Binder design review for a DUF3052 domain-containing protein

The target was a DUF3052 domain-containing protein from the Terrabacteria group. Its site combined a short strand, neighbouring loops and parts of helices, and the partner was a 65-residue helical minibinder. All structures and binding outcomes here were predicted by computation, and none came from an assay.

Target sequence: MVDSPLIKKLCIKSGQRMIIINPPVGYMDLLGALPEGVELATELEGTFDFIHLFVQTISELENFAPKVISALKYDGMLWIAYPKRTSKVKTDIYRDVGWDVIENAGLRGVSQIAINDVWSALRFRPAERVGK

Starting binder: MSDEEIERELSRAVKRAYIHGAFEAAYRVLRELGGANPRIMRRVYERHVFVIGPNFFAHLLAGLQ

Computed backbone of the complex, before any changes:
Amino acid sequence: MVDSPLIKKLCIKSGQRMIIINPPVGYMDLLGALPEGVELATELEGTFDFIHLFVQTISELENFAPKVISALKYDGMLWIAYPKRTSKVKTDIYRDVGWDVIENAGLRGVSQIAINDVWSALRFRPAERVGK
Amino acid sequence: MSDEEIERELSRAVKRAYIHGAFEAAYRVLRELGGANPRIMRRVYERHVFVIGPNFFAHLLAGLQ
């Protein structure tokens, strides 16, 4: 089976331990089959290679961020999805606005993808890894 | 059923709806066990809401109507 385009965009790789936090209903169907050997956790315990977080507001992001960042391995894959400006979902997060809690933790946004018509996702890395 | 067994069944139902879209099976378990066991259901909610999300739970609970 060929990986869905979204699997490729998110760089989900075989053998990773991953967790998807606060997704919209139906997201697993959109994502499709995960690569062989991926462990999809349902509880935030231990350390993860890959964390995919959905938030609509800065308040929500602030609530999730400490535990999410703590659970991510150093320079693990972190995608934070937020509503597109053109969607009908109310949000106070934009590409350049709302990320203080993540940036104060030493992470910087490095790339963005479209998940669908409603959601964008921004990838974060440790600031010292940016440009390397 | 012990409280622990009820909690495991409710948690399993929620996880299956989340991972596999098994909403009808989840509704059956939630109707049968969740309504009769509100304190256990609250523990299941609190255990899973961080990962699964309050919007998913609201959707799941709305389907019990």
């Amino acid at each position: 089976m060929v990986d869905s385009p979204l699997i490729k965009k998110l760089c989900i790789k075989s053998g990773q331990r991953m967790i998807i936090i606060n997704p919209p209903v139906g997201y697993m169907d959109l994502l499709g089959a995960l690569p062989e050997g991926v462990e999809l956790a349902t509880e935030l315990e231990g350390t993860f290679d890959f964390i995919h977080l959905f938030v609509q507001t800065i308040s929500e992001l602030e609530n999730f961020a400490p535990k999410v960042i703590s659970a991510l391995k150093y320079d693990g894959m972190l995608w934070i999805a937020y509503p597109k400006r053109t969607s009908k979902v109310k949000t106070d997060i934009y590409r350049d606005v709302g990320w203080d809690v993540i940036e104060n933790a030493g992470l910087r946004g490095v790339s963005q993808i479209a998940i669908n018509d409603v959601w964008s996702a921004l990838r974060f890395r440790p600031a010292e890894r940016v440009g390397k | 059923m012990s409280d622990e067994e009820i909690e495991r069944e409710l948690s399993r139902a929620v996880k299956r709806a989340y991972i596999h879209g098994a909403f009808e099976a989840a509704y059956r378990v939630l109707r049968e066990l969740g309504g009769a066991n509100p304190r256990i259901m609250r523990r299941v909610y609190e255990r899973h809401v961080f990962v699964i999300g309050p919007n998913f739970f609201a959707h799941l609970l709305a389907g019990l109507q």

At the start, binder V51 lay against target I19, T42 and E43 and made a backbone-to-backbone hydrogen bond with N22. Binder Y18 hydrogen-bonded to the backbone of target I20, while binder K15 and R47 formed salt bridges with target E43. Binder F50 occupied a largely nonpolar patch, and binder H59 met target V25. Each step made replacements in the best design so far, called the template, and was compared with it.

Step 1 made G21Q in a binder loop, where glycine had no stable target contact. Predicted binding was essentially unchanged, and the template stayed. The glutamine reached target D29 and binder F56 met target V25, apparently without net benefit.

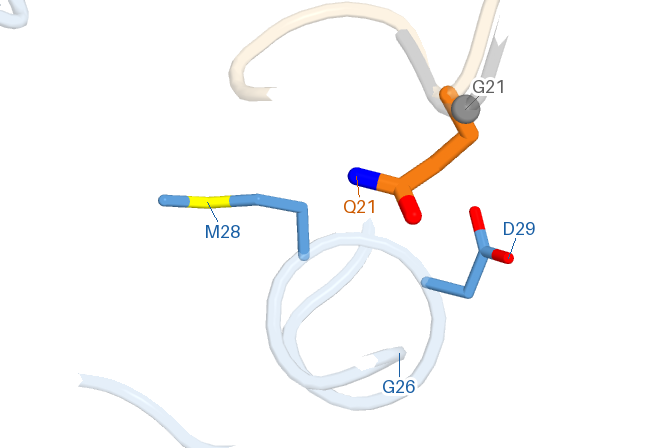
G21Q is shown with the old side chain in gray, the new one in orange, and target G26, M28 and D29 in blue. Throughout, dashed lines are the polar contacts of just the one model drawn; the text follows the consensus of the predictions, so the two can differ.

Step 2 made F50I in helix 3, where the ring rested against target I21, L44, F64 and K67. The variant was predicted to bind far worse. Isoleucine only grazed target I21, N22, F64 and K67, probably because the shorter, branched side chain could not span the patch.

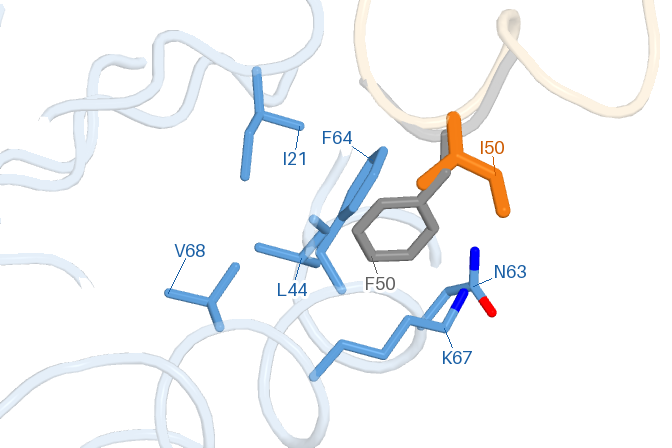
F50I is shown with target I21, L44, N63, F64, K67 and V68.

Step 3 made H48Y at a helix 3 histidine that touched target E43. Predicted binding improved, and Y48 entered the template. Tyrosine covered both target T42 and E43, and its larger ring may have buried more of that loop. Binder R47 gained packing with target E43 and binder F56 with target V25, although binder K15 lost its salt bridge.

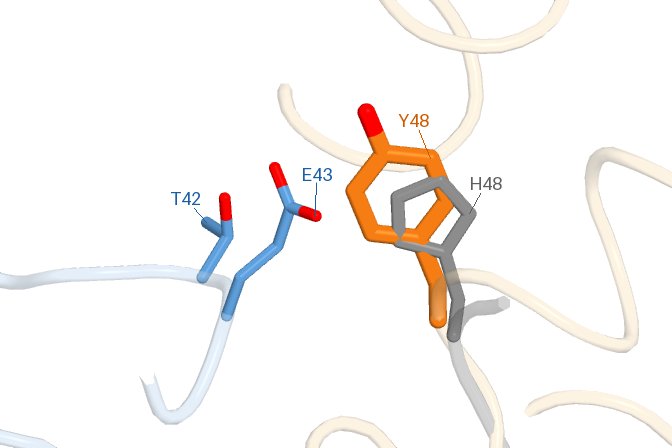
H48Y is shown with target T42 and E43.

Step 4 made K15S in helix 1, where lysine lay against target T42. The replacement was expected to hurt greatly. Serine scarcely reached T42, and binder F56 left target V25, suggesting that lysine's long chain mattered even without the salt bridge.

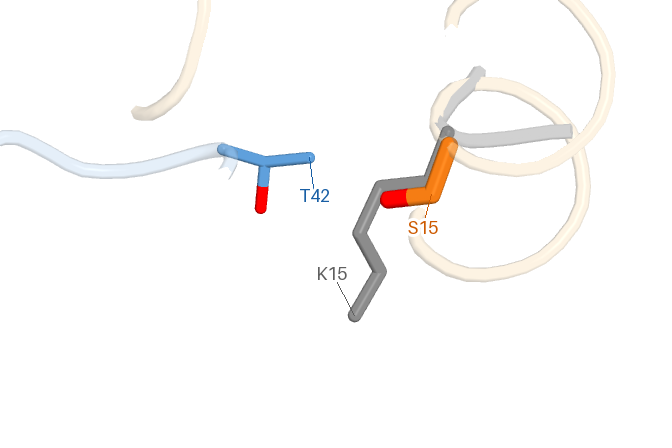
K15S is shown with target T42.

Step 5 made I52F in helix 3, where isoleucine only brushed target N22 and P23. The variant was superior by the score and became the template. The ring settled against target T42, its reach probably outweighing the contacts lost between binder Y18 and T42 and between binder F56 and target V25.

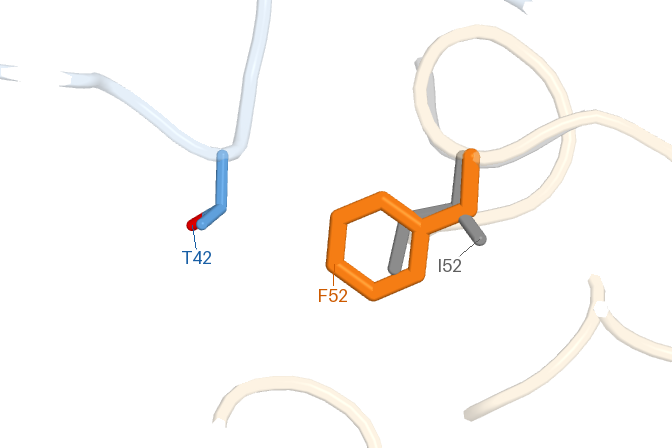
I52F is shown with target T42.

Step 6 combined G21Q with E46R in helix 3, at two positions without lasting target contacts. Predicted binding was sharply reduced. The binder could not be placed reliably, so no contacts explained the loss.

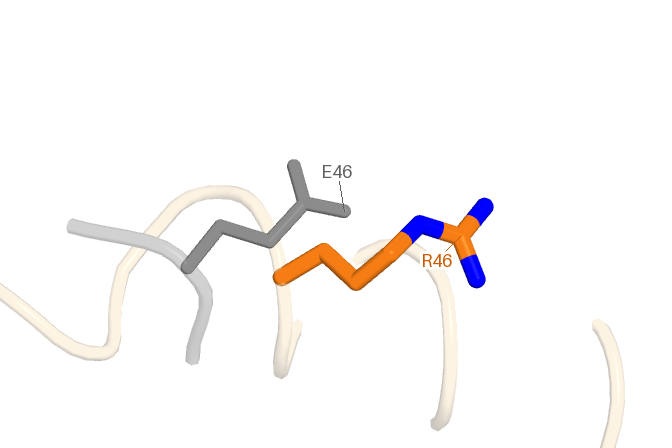
E46R is overlaid on the template's pose, with no target residue near enough to draw.

Step 7 made G21Q alone, again replacing a glycine that lacked stable contacts. It was predicted to bind far worse, with no dependable binding arrangement. The same replacement had been neutral in step 1, so its effect seemed to depend on the surrounding sequence.

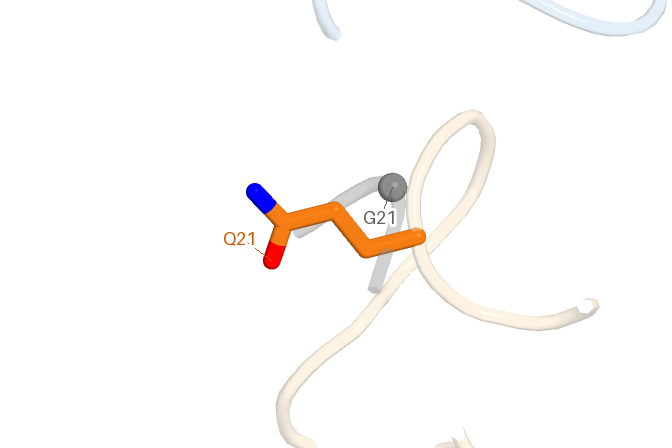
G21Q is overlaid on the template's pose, with no target residue near enough to draw.

Step 8 paired F50K with G53A. The phenylalanine touched target L44, F64 and K67, and the loop glycine grazed target N22. The pair was far inferior by the score, and its placement was uncertain. A positive charge in a nonpolar patch beside target K67 was a plausible cause, but neither replacement was isolated.

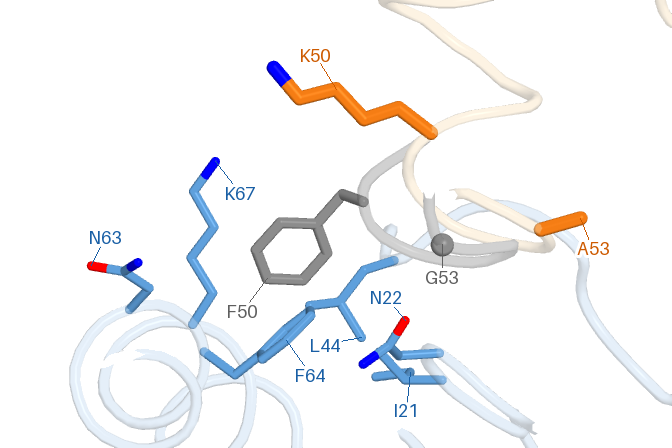
F50K and G53A are overlaid on the template's pose with target I21, N22, L44, N63, F64 and K67.

Step 9 made K15Y at the lysine contacting target T42. Predicted binding was greatly reduced. Tyrosine still touched T42, but binder Y18, I19 and Y48 lost their packing with target M28, T42 and E43, respectively. The bulky ring may have displaced its neighbours.

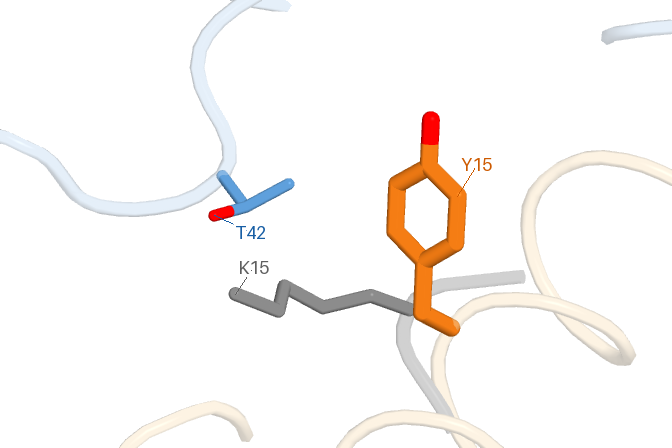
K15Y is shown with target T42.

Step 10 combined G21Q with Y27R in binder helix 2, where neither old residue held a target contact. The variant was predicted to bind better, and both replacements were kept. Q21 hydrogen-bonded to the backbone of target G26 and lay against G26, M28 and D29. Binder Y18 regained target T42, and binder F23 met target V25. Since G21Q alone had hurt this template, R27 seemed to help indirectly, although it made no persistent target contact to explain how.

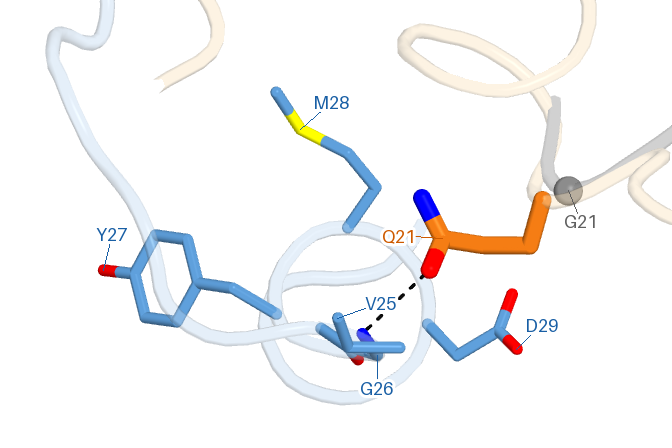
G21Q is shown with target V25, G26, Y27, M28 and D29.

Step 11 made F23I in helix 2, where the ring touched target V25. This was expected to hurt severely. No reliable complex emerged, possibly because isoleucine lacked the ring's reach and flat surface.

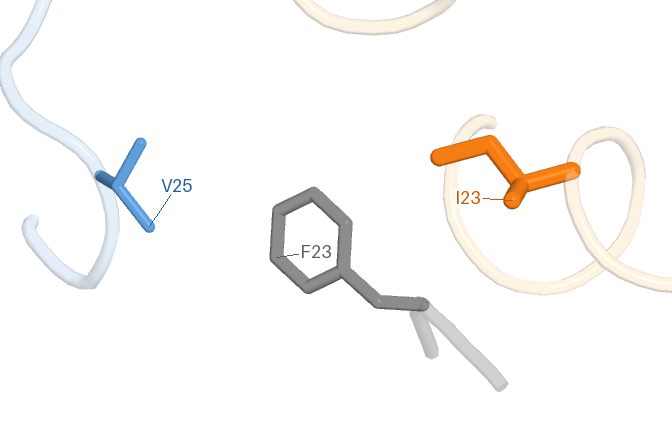
F23I is overlaid on the template's pose with target V25.

Step 12 joined H20N, at a helix 1 histidine brushing target D29, with F50H, at the ring against target L44, F64 and K67. Predicted binding was much reduced. Binder N20 held no contact, H50 only skimmed target I21 and F64, and binder F23 left target V25. The smaller, more polar ring probably suited the patch poorly, though H20N may have contributed.

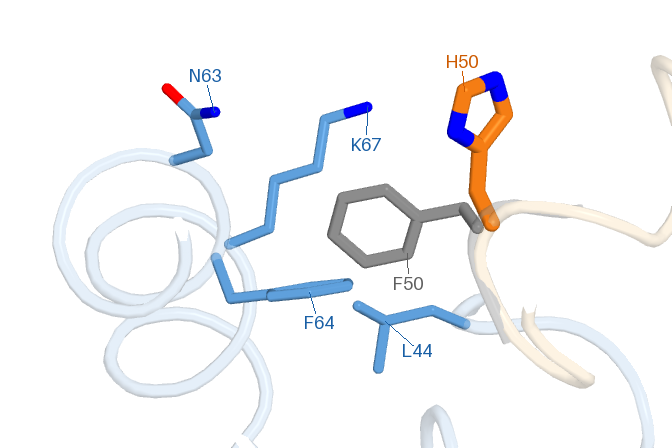
F50H is shown with target L44, N63, F64 and K67.

Step 13 made Y48F, removing the hydroxyl from the ring against target E43. The variant was far inferior by the score and had no trustworthy placement. A polar group, present in both histidine and tyrosine, may have mattered here, although no specific hydrogen bond accounted for it.

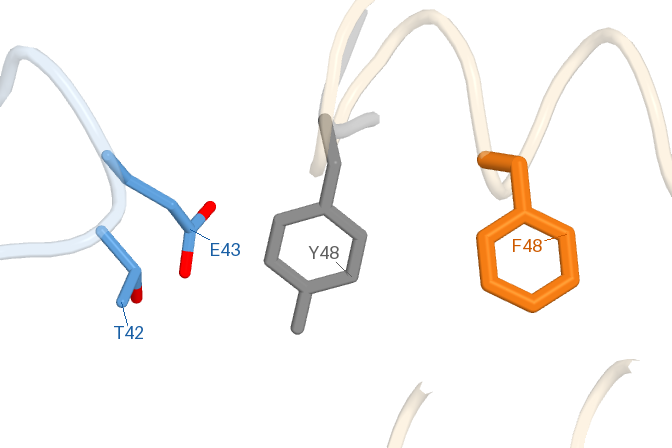
Y48F is overlaid on the template's pose with target T42 and E43.

Step 14 made F23L at the contact with target V25. It was predicted to bind far worse, and the binder's position was unresolved. As with isoleucine, hydrophobic character alone seemed a poor substitute for the ring.

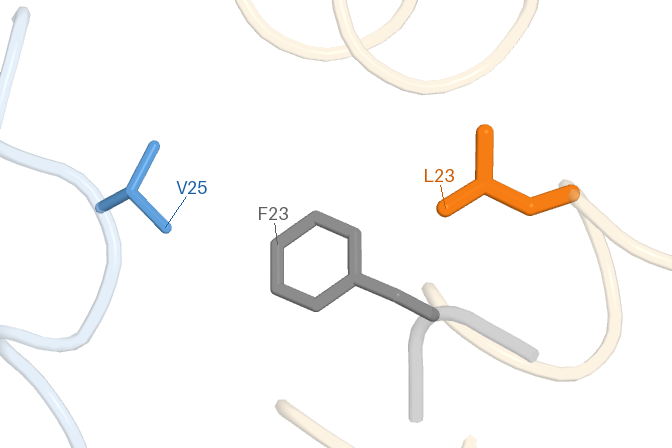
F23L is overlaid on the template's pose with target V25.

Step 15 made F52H at the ring resting on target T42. Predicted binding was strongly reduced. Histidine made only glancing contact with target N22, P23 and T42, suggesting that the position favoured both size and nonpolar surface.

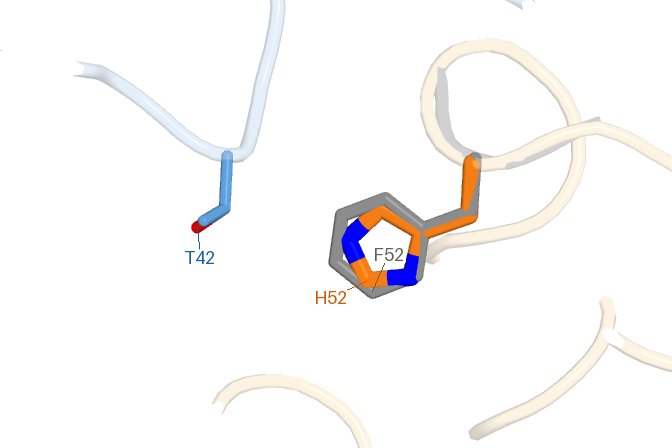
F52H is shown with target T42.

Step 16 combined F23L, beside target V25, with V51A, at the valine that touched target I19, T42 and E43 and hydrogen-bonded to N22. The pair was expected to hurt greatly and gave no credible arrangement. F23L had done the same alone, so the effect of V51A remained unknown.

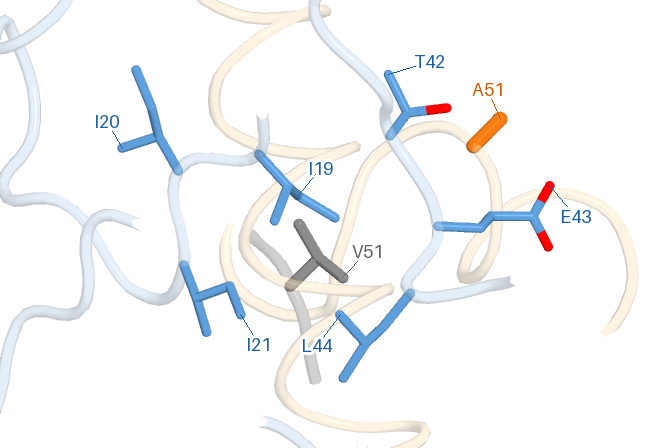
V51A is overlaid on the template's pose with target I19, I20, I21, T42, E43 and L44.

Step 17 made H59W in helix 4, where histidine touched target V25. Predicted binding stayed about the same, and histidine was retained. Tryptophan also met V25, its extra surface apparently finding no new partner.

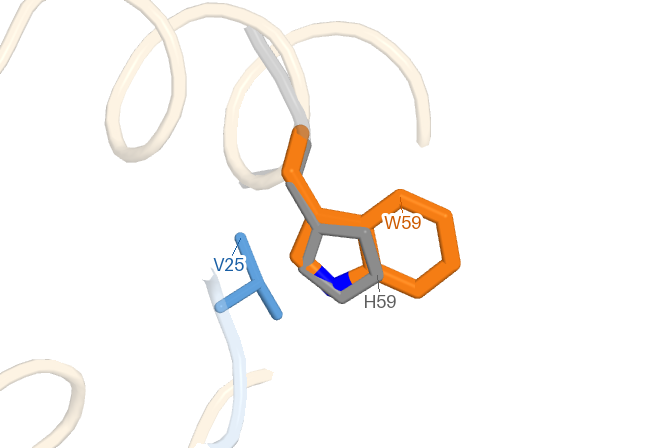
H59W is shown with target V25.

Step 18 paired K15Q with H59W, at residues touching target T42 and V25, respectively. The variant was predicted to bind far worse and could not be positioned with confidence. Because H59W alone had been neutral, losing the lysine was the likelier cause.

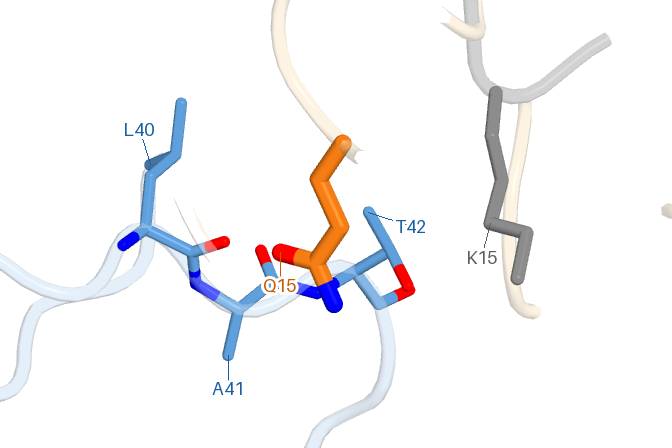
K15Q is overlaid on the template's pose with target L40, A41 and T42.

The best design came from step 10 and carried G21Q, Y27R, H48Y and I52F. It was predicted to bind far better than the start, with a confidently modelled interface.

Final binder: MSDEEIERELSRAVKRAYIHQAFEAARRVLRELGGANPRIMRRVYERYVFVFGPNFFAHLLAGLQ

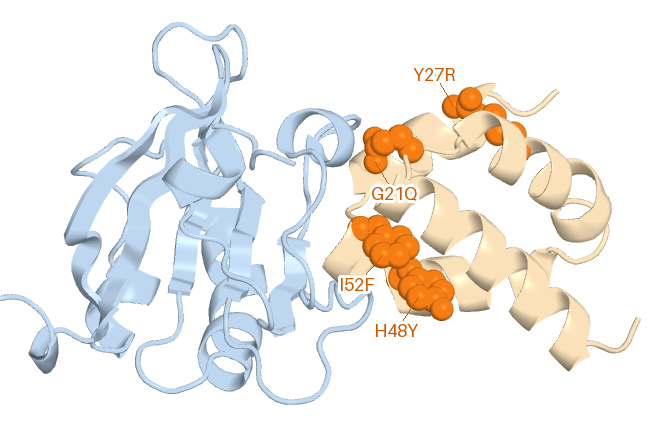
The final complex is shown with the target in pale blue, the binder in pale orange, and side chains that differ from the start as orange spheres.

The predictions favoured a binder that covered the target's T42 and E43 loop with a long, flexible lysine at 15, tyrosine at 48 and phenylalanine at 52. They also favoured phenylalanine at binder position 50, against target L44, F64 and K67, and at 23, against target V25. Binder Q21 added a hydrogen bond to the target backbone, but was favoured only together with R27. Binder Y18 and V51 supplied further hydrogen bonds to the target backbone, and binder R47 a salt bridge, though none was tested alone. Binder position 59 accepted either histidine or tryptophan.

On these predictions, the binder changes to avoid were aliphatic substitutes for the rings at 23 and 50, histidine at 52, loss of the hydroxyl at 48, and a short or bulky residue at 15. Polar or charged side chains at 50 also looked unfavourable, though they were tried only alongside other replacements.